# Mutations in an antibody Fv against the StbA carrier domain

The target was the carrier domain of the non-reducing polyketide synthase StbA from Stachybotrys bisbyi.

Target sequence: AAGPSKIPELRALISAYTGVKEADIPDDVAFASLGLDSLSAMELAGELESSLGIKVSSDDVTTSTVASLAKQLPSGGA

Starting Fv, with the heavy chain (HC) and light chain (LC) each numbered sequentially: VH: EVQLVQSGAEVKKPGESLKISCKGSGYIFTIYKIGWVRQMPGKGLEWMGIINPGKSDTRYSPSFQGQVTISADKSISTAYLQWSSLKASDTAMYYCARALGLSYTSVFLDYWGQGTLVTVSS VL: QSVLTQPPSVSGAPGQRVTISCTGSSSNIGASNYVHWYQQLPGTAPKLLIYGNNRRDSGVPDRFSGSKSGTSASLAITGLQSEDEADYYCQSTDSIKLSIVFGGGTKLTVL

The two are predicted to dock like this:
């Protein structure tokens, strides 16, 4: 059976590493525009892979968006 | 909804140990940090320290280093604040709060527990 | 002694505007660190009002606003209501102490 959507977990991770609350994160805004710096980008990239299976380099994560990373998530039973 | 529920009020004597708890629900416990704040009677808020439950990594305010132990059990979504030997000056309200931000020292506290009153008297 | 200085009390009449100051130094607010604000109603836990200098938390009325300039920050409350009577705390980071720091708190009385 399909599991629940992982988009809430993705938003929670982005919130934790940008300091912007989940409700205030636009789906189509690059994380660098939310304040993600290079050190936080490295940690976020690792956590995205370990927690959600999302593969993105620390360089690429700063230009990523919620929408672009959500494409790597499995379809949930949403 | 995000909730932090703390253990009940404690009345203790000097020299006794104590461990109080803070259970998180309505969010993914290991993604967010948990901070602890002391408020002595009639006084303001004092930062004690913070834990990242996902990494089991803890930072203490300089004023509280060596005075308390902060820990977590992520399997039950619970953080703890612990004294090995209470003093009368530990009488205070203790809050846990969910911490959000870019570092262990650059956070804000977006959800708070209801507080645990600890009274230490001889 | 609080690292961030707030007036011990302020007061205003219903419908008026008040401000609560939060004065820091070059090692905290002046080091480009964010300022956050909390409300503590009598007998209750603190509640987040403003984060990141000027962002209202969800459910906070727009009559609350925050700003920061130089080494100081300010919380403004317009259209005062009796329910606003509370203690207000600012919070930032001190880059030398490597720690979160709170202001000493301000008691707001609505006359």
């Amino acid at each position: 059976a399909a599991g629940p959507s992982k988009i809430p977990e993705l938003r929670a991770l982005i919130s934790a590493y940008t300091g912007v609350k989940e409700a205030d994160i636009p789906d189509d805004v690059a994380f660098a525009s939310l304040g993600l710096d290079s050190l936080s980008a490295m940690e976020l990239a690792g956590e995205l892979e370990s927690s959600l299976g999302i593969k993105v380099s620390s360089d690429d994560v700063t230009t990523s968006t919620v929408a672009s990373l959500a494409k790597q998530l499995p379809s949930g039973g949403a | 909804e995000v909730q932090l529920v703390q253990s009940g009020a404690e009345v203790k004597k000097p020299g006794e140990s104590l461990k109080i708890s803070c259970k998180g629900s309505g969010y993914i416990f290991t993604i967010y940090k948990i901070g602890w704040v002391r408020q002595m009677p009639g006084k303001g808020l004092e930062w004690m320290g913070i834990i990242n439950p996902g990494k089991s990594d803890t930072r203490y305010s300089p004023s509280f280093q060596g005075q308390v132990t902060i820990s977590a059990d992520k399997s039950i979504s619970t953080a703890y604040l612990q004294w090995s030997s209470l003093k009368a000056s530990d009488t205070a309200m203790y809050y846990c709060a969910r911490a959000l931000g870019l570092s262990y020292t650059s956070v804000f506290l977006d959800y708070w527990g209801q507080g645990t009153l600890v009274t230490v008297s001889s | 002694q609080s690292v961030l200085t707030q007036p011990p009390s302020v007061s205003g009449a219903p419908g008026q505007r008040v401000t609560i100051s939060c004065t820091g130094s070059s090692s905290n607010i002046g080091a480009s660190n964010y300022v956050h604000w909390y409300q503590q109603l009598p007998g209750t836990a603190p509640k987040l009002l403003i984060y990141g200098n000027n962002r209202r938390d969800s459910g906070v009325p727009d009559r609350f606003s925050g700003s920061k300039s130089g080494t100081s920050a300010s919380l403004a409350i317009t259209g005062l209501q009796s329910e606003d009577e509370a203690d207000y705390y600012c919070q930032s980071t001190d880059s030398i102490k490597l720690s979160i720091v709170f202001g000493g708190g301000t008691k707001l009385t609505v006359l």

All structures and binding outcomes here were computed rather than measured.

## HC I31K, HC Y32R and LC R55N

Following HC I31K, HC Y32R and LC R55N, predicted affinity fell far below that of the starting design. HC I31 had rested against target A12 and L13, HC Y32 had touched A12 and hydrogen-bonded to E22, and LC R55 had grazed V20 and D24. The variant could not be placed reliably on the target. Charges facing a nonpolar helix surface were a plausible cause, though no mutation was isolated.

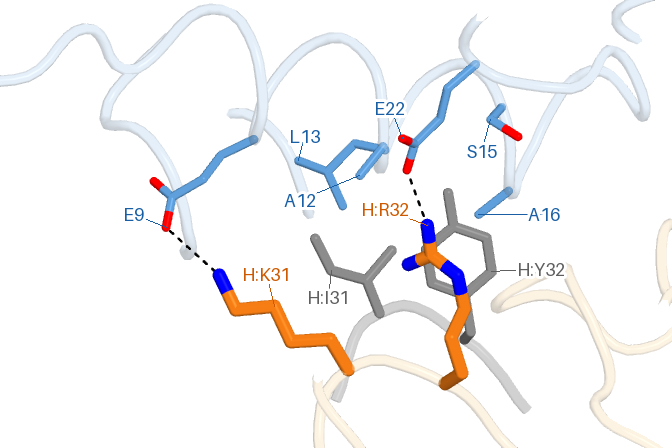
HC Y32R and I31K near target A12, L13 and E22, with old side chains gray, new ones orange and target residues blue. Each close-up shows one of several predicted models, with close polar atoms joined by dashes; only those that persist from model to model count as bonds in the text.

## HC F108N

As far as predicted binding went, HC F108N was beneficial. In CDR-H3, the phenylalanine had lain against target G19 and K21, whereas asparagine hydrogen-bonded to the G19 backbone. HC L100 shifted from target K21 to G19, and HC G101 gained a backbone-to-backbone hydrogen bond with target A16. A compact polar residue probably suited this exposed backbone better than a ring. This became the best design so far.

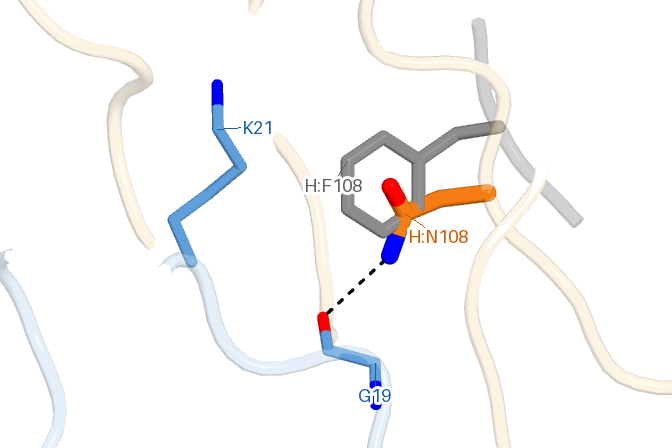
HC F108N beside target G19 and K21.

## HC D110E

Applied to the best design so far, HC D110E strongly disfavored modelled binding. Both acids, at the base of CDR-H3, made a salt bridge with target K21, and HC L100 and L102 even gained contacts in the variant. The contacts therefore did not explain the loss, although the longer side chain may have fitted with some strain. Aspartate stayed.

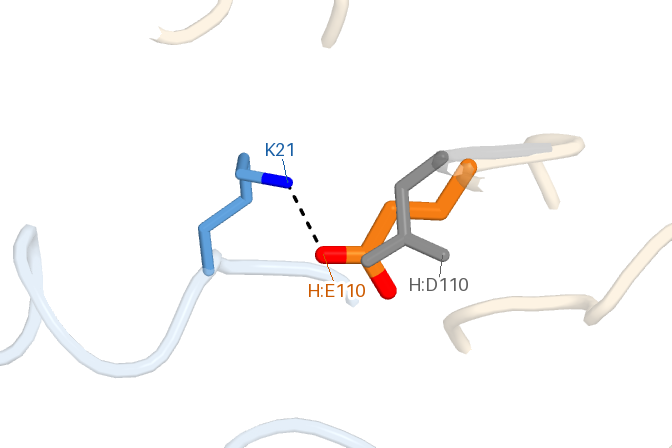
HC D110E next to target K21.

## HC N108Y

The predicted grip of the HC N108Y variant loosened greatly. Tyrosine kept a hydrogen bond to the target G19 backbone and added packing there, but HC G101 lost its bond to target A16. That bond had also been absent with phenylalanine, suggesting that an aromatic ring here held CDR-H3 away from the helix. Asparagine was retained.

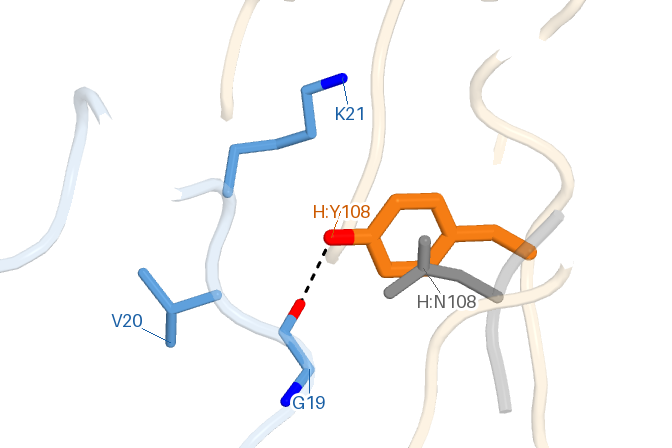
HC N108Y with target G19, V20 and K21.

## HC Y32H and HC N108S

With HC Y32H and N108S in place, computed binding was about the same as for the best design so far. In CDR-H1, histidine still touched target A16 but lacked tyrosine's hydrogen bonds to the A12 backbone and E22. Serine gave up the bond to G19. HC I31 moved from target A12 to A16 and E47, HC L100 regained K21, and HC I28 left E9. Gains may have offset losses, and neither mutation was kept.

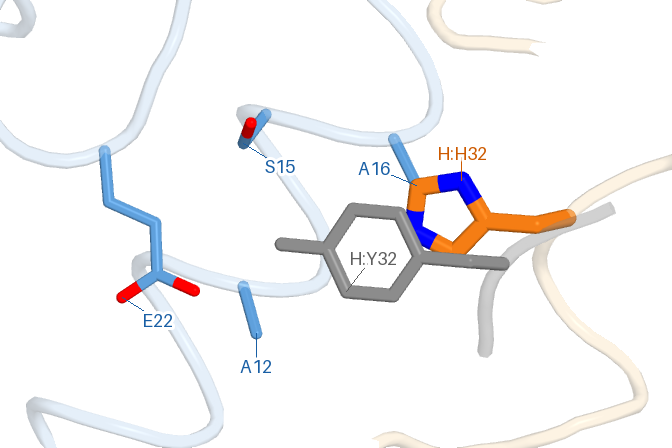
HC Y32H among target A12, S15, A16 and E22.

## HC G54K and HC L102Y

HC G54K in CDR-H2 and HC L102Y in CDR-H3 together favored predicted binding. Where glycine had made no lasting contact, lysine formed a salt bridge with target E47 and a hydrogen bond with S51. The leucine had touched target T18 and G35, with a backbone hydrogen bond to S40, while tyrosine lay against Y17, L39, S40 and E43.

HC S103 also gained a hydrogen bond to target D37, and HC S106 one to the T18 backbone. Charge pairing and broader packing could each have helped, and both mutations were carried forward.

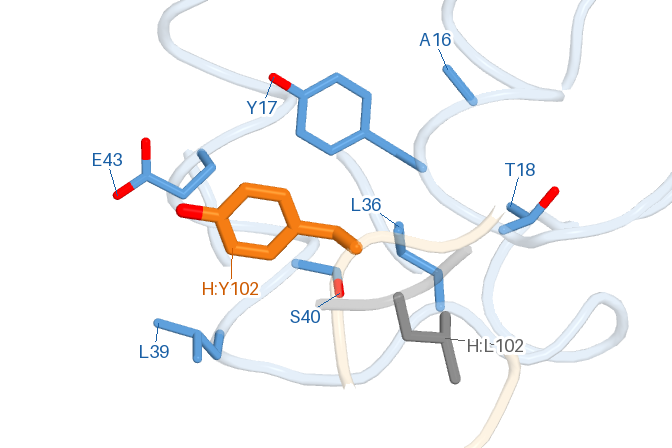
HC L102Y with target Y17, T18, L39, S40 and E43.

## HC L100S

After HC L100S, predicted affinity decreased relative to the best design so far. This CDR-H3 leucine had packed against target G19 and K21, while serine only brushed S15, A16 and G19. HC Y32 traded packing on target A12 for S15, and HC S103 lost its bond to D37. Serine was probably too small to cover the target loop, so leucine stayed.

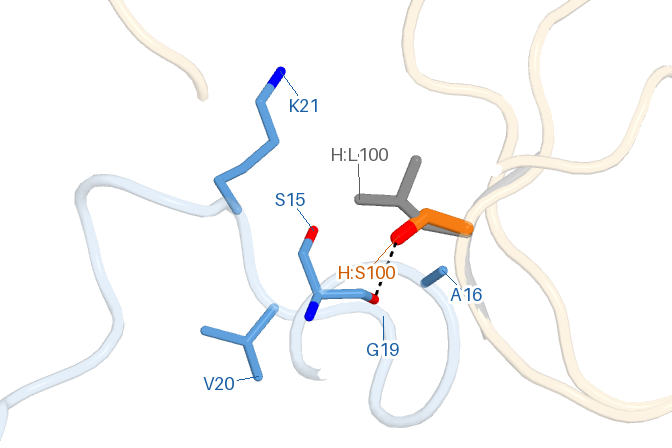
HC L100S near target S15, A16, G19 and K21.

## HC S103G, HC D110L and LC Y51S

For modelled binding, the combination of HC S103G, HC D110L and LC Y51S was highly detrimental. Glycine lost the hydrogen bonds to target D37 and S40, and leucine touched K21 without pairing with its charge. LC Y51, a framework residue, had covered target V20 and K21 and hydrogen-bonded to D24 and the K21 backbone; serine held none of these. New bonds from HC K54 to target S50 and from LC S58 to K21 apparently could not compensate, and the set was dropped.

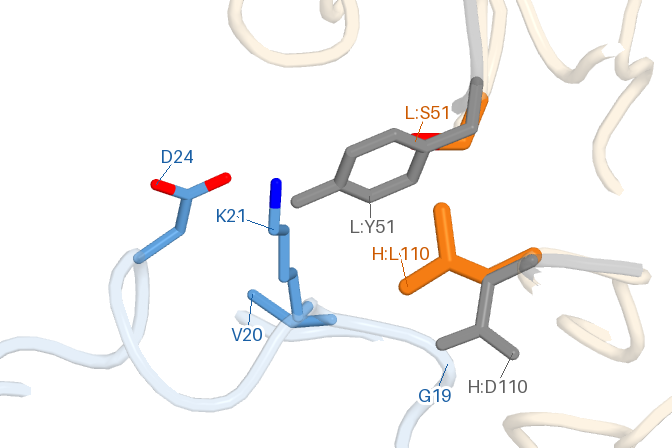
LC Y51S and HC D110L around target V20, K21 and D24.

## HC G101S

Added to the best design so far, HC G101S was predicted to disfavor binding heavily. The backbone bond to target A16 survived, but further along CDR-H3, HC S103 lost its hydrogen bonds to target D37 and S40, and HC S106 its bond to T18. Glycine may have allowed a loop shape or close approach that even a small side chain disturbed, and it was kept.

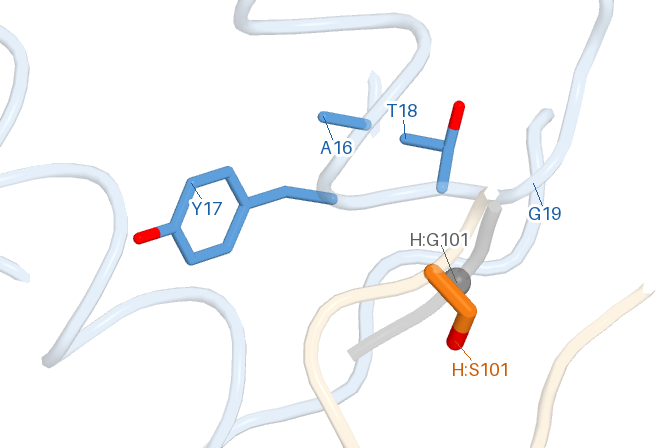
HC G101S beside target A16, Y17, T18 and G19.

## HC N108D, HC D110F and LC Y51L

The computed hold of the variant with HC N108D, HC D110F and LC Y51L loosened sharply. The original residues had made polar contacts with target G19, K21 and D24, and no trustworthy bound arrangement emerged for their replacements. Phenylalanine and leucine side chains cannot supply such bonds, which may have contributed, but the effects could not be separated. None was adopted.

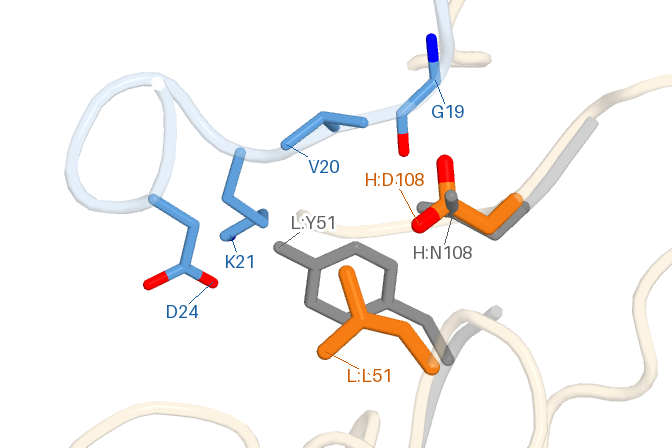
LC Y51L and HC N108D, laid onto the earlier design's pose, near target G19, V20, K21 and D24.

## HC K55S

With HC K55S in place, predicted binding was weaker than for the best design so far. The CDR-H2 lysine had formed a salt bridge with target E43, and serine found no stable partner. Hydrogen bonds from CDR-H3 to target S40 and T18 also disappeared. This acidic helix face seemed to call for lysine's reach and charge, and lysine remained.

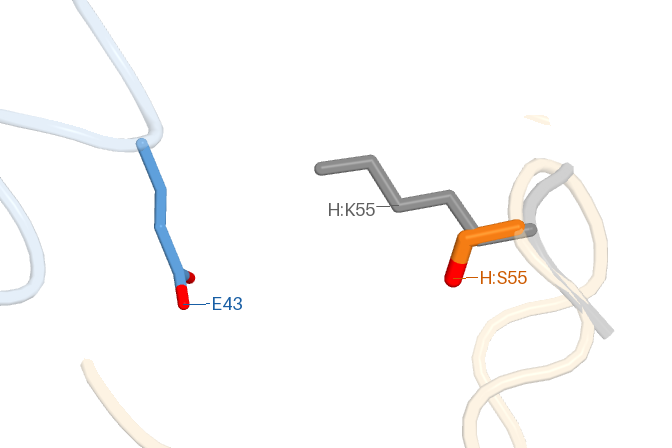
HC K55S opposite target E43.

## HC I31R, HC S103R and LC Y51H

Within the binding region, HC I31R, HC S103R and LC Y51H strongly disfavored predicted binding and were discarded. They replaced, respectively, nonpolar packing on target A12 and L13, a small hydrogen-bond partner for D37 and S40, and the ring spanning V20, K21 and D24. The modelled complex was too uncertain to reveal new contacts, so crowding by the arginines was only a possibility.

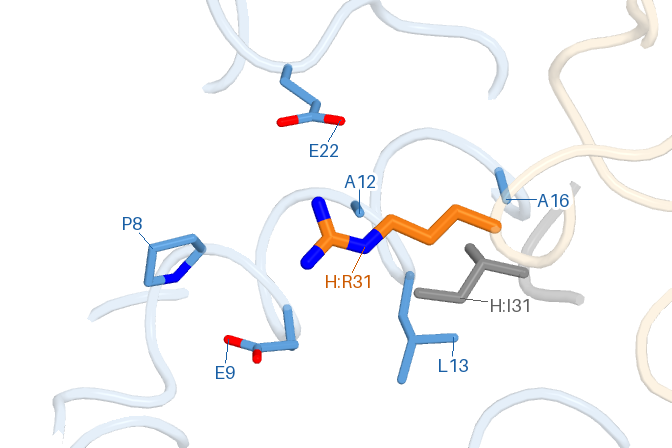
HC I31R near target E9, A12, L13 and A16.

## HC I28F, HC V107I and LC I100V

Following HC I28F, HC V107I and LC I100V, predicted affinity increased. In CDR-H1, isoleucine had touched only target E9, while phenylalanine extended across P8, E9 and A12. HC I31 gained packing on target E9 and HC Y32 a hydrogen bond to S15, although HC S106 lost its bond to T18.

Neither HC position 107 nor LC position 100, in the CDR3 loops, steadily contacted the target before or after. Wider coverage of the helix was the most visible explanation, but indirect help from those two could not be excluded. All three entered the best design so far.

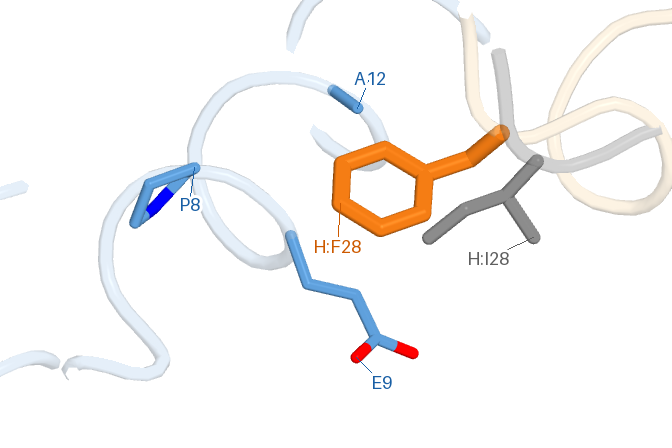
HC I28F alongside target P8, E9 and A12.

## HC K55G and HC G101E

In terms of computed binding, HC K55G with G101E was very detrimental. The salt bridge from HC position 55 to target E43 vanished, and the new glutamate merely grazed A16, without glycine's backbone bond. HC Y102 gained contacts with target T18 and G35, while CDR-H1 lost some helix packing. Both positions had been sensitive on their own, so either mutation could have contributed. Neither was kept.

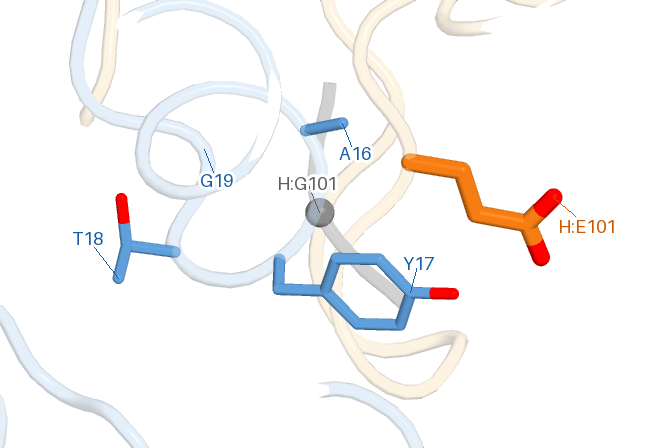
HC G101E with target A16, Y17, T18 and G19.

## HC G101K

Applied to the best design so far, HC G101K disfavored predicted binding. Lysine preserved the backbone bond to target A16, packed against Y17 and T18, hydrogen-bonded to the G35 backbone and formed a salt bridge with D37. HC Y102 lost its packing on target S40, but the contacts alone hardly explained the decline. As with serine, fitting in a side chain may have cost more than it returned, and glycine stayed.

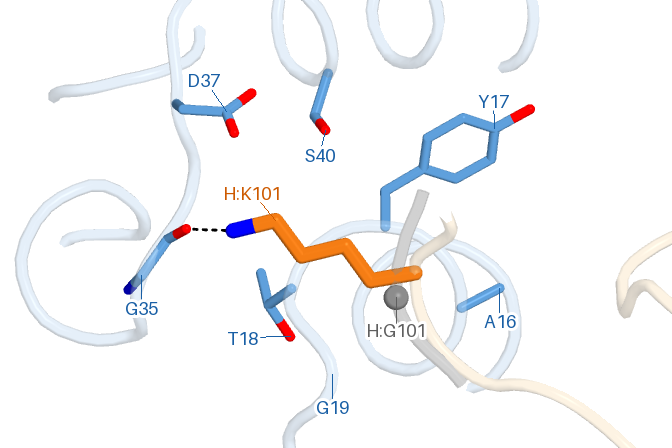
HC G101K among target A16, Y17, T18, G35 and D37.

## HC Y102N

The modelled grip of the HC Y102N variant neither tightened nor loosened appreciably. Tyrosine's packing against target Y17, L39, S40 and E43 gave way to hydrogen bonds with D37 and S40. This partly polar patch appeared to accept either kind of interaction, and tyrosine was retained.

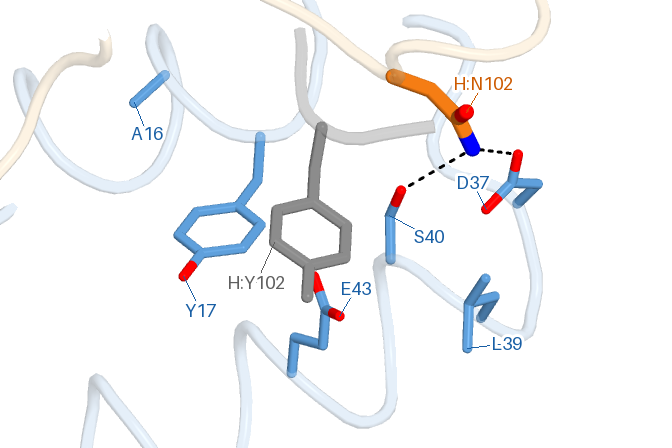
HC Y102N near target Y17, D37, L39, S40 and E43.

## The final design and what this target wants

The best design overall was: VH: EVQLVQSGAEVKKPGESLKISCKGSGYFFTIYKIGWVRQMPGKGLEWMGIINPKKSDTRYSPSFQGQVTISADKSISTAYLQWSSLKASDTAMYYCARALGYSYTSINLDYWGQGTLVTVSS VL: QSVLTQPPSVSGAPGQRVTISCTGSSSNIGASNYVHWYQQLPGTAPKLLIYGNNRRDSGVPDRFSGSKSGTSASLAITGLQSEDEADYYCQSTDSIKLSVVFGGGTKLTVL

It carried HC I28F, G54K, L102Y, V107I and F108N together with LC I100V. Its predicted binding was far better than that of the start, and its interface was modelled with confidence.

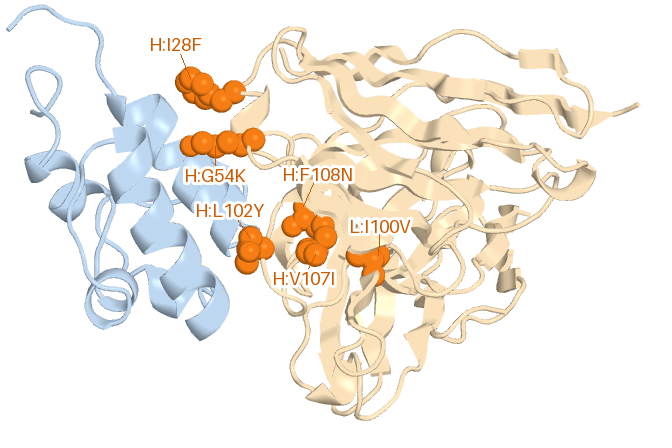
The whole final complex, with the target pale blue, the binder pale orange and side chains that differ from the start as orange spheres.

Along the target helix from P8 to A16, the predictions favored nonpolar and aromatic cover from HC F28, I31 and Y32. Around target K21, they favored acidic partners in HC D110 and LC D57, a hydrophobic HC L100, and LC Y51 for both packing and hydrogen bonds. Target E43 and E47 were best matched by lysines at HC positions 55 and 54.

In CDR-H3, the predictions favored glycine at HC position 101 and a small, neutral polar residue at 108, close to the target backbone at A16 and G19. HC S103 and T105 supplied hydrogen bonds to target D37, and HC position 102 accepted tyrosine or asparagine.

The predictions argued against replacing HC G101, putting an aromatic ring at HC position 108, shrinking HC L100 or K55, and even lengthening HC D110 to glutamate. Positive charge at HC position 31 and replacement of LC Y51 also looked risky, though these were tried only alongside other mutations.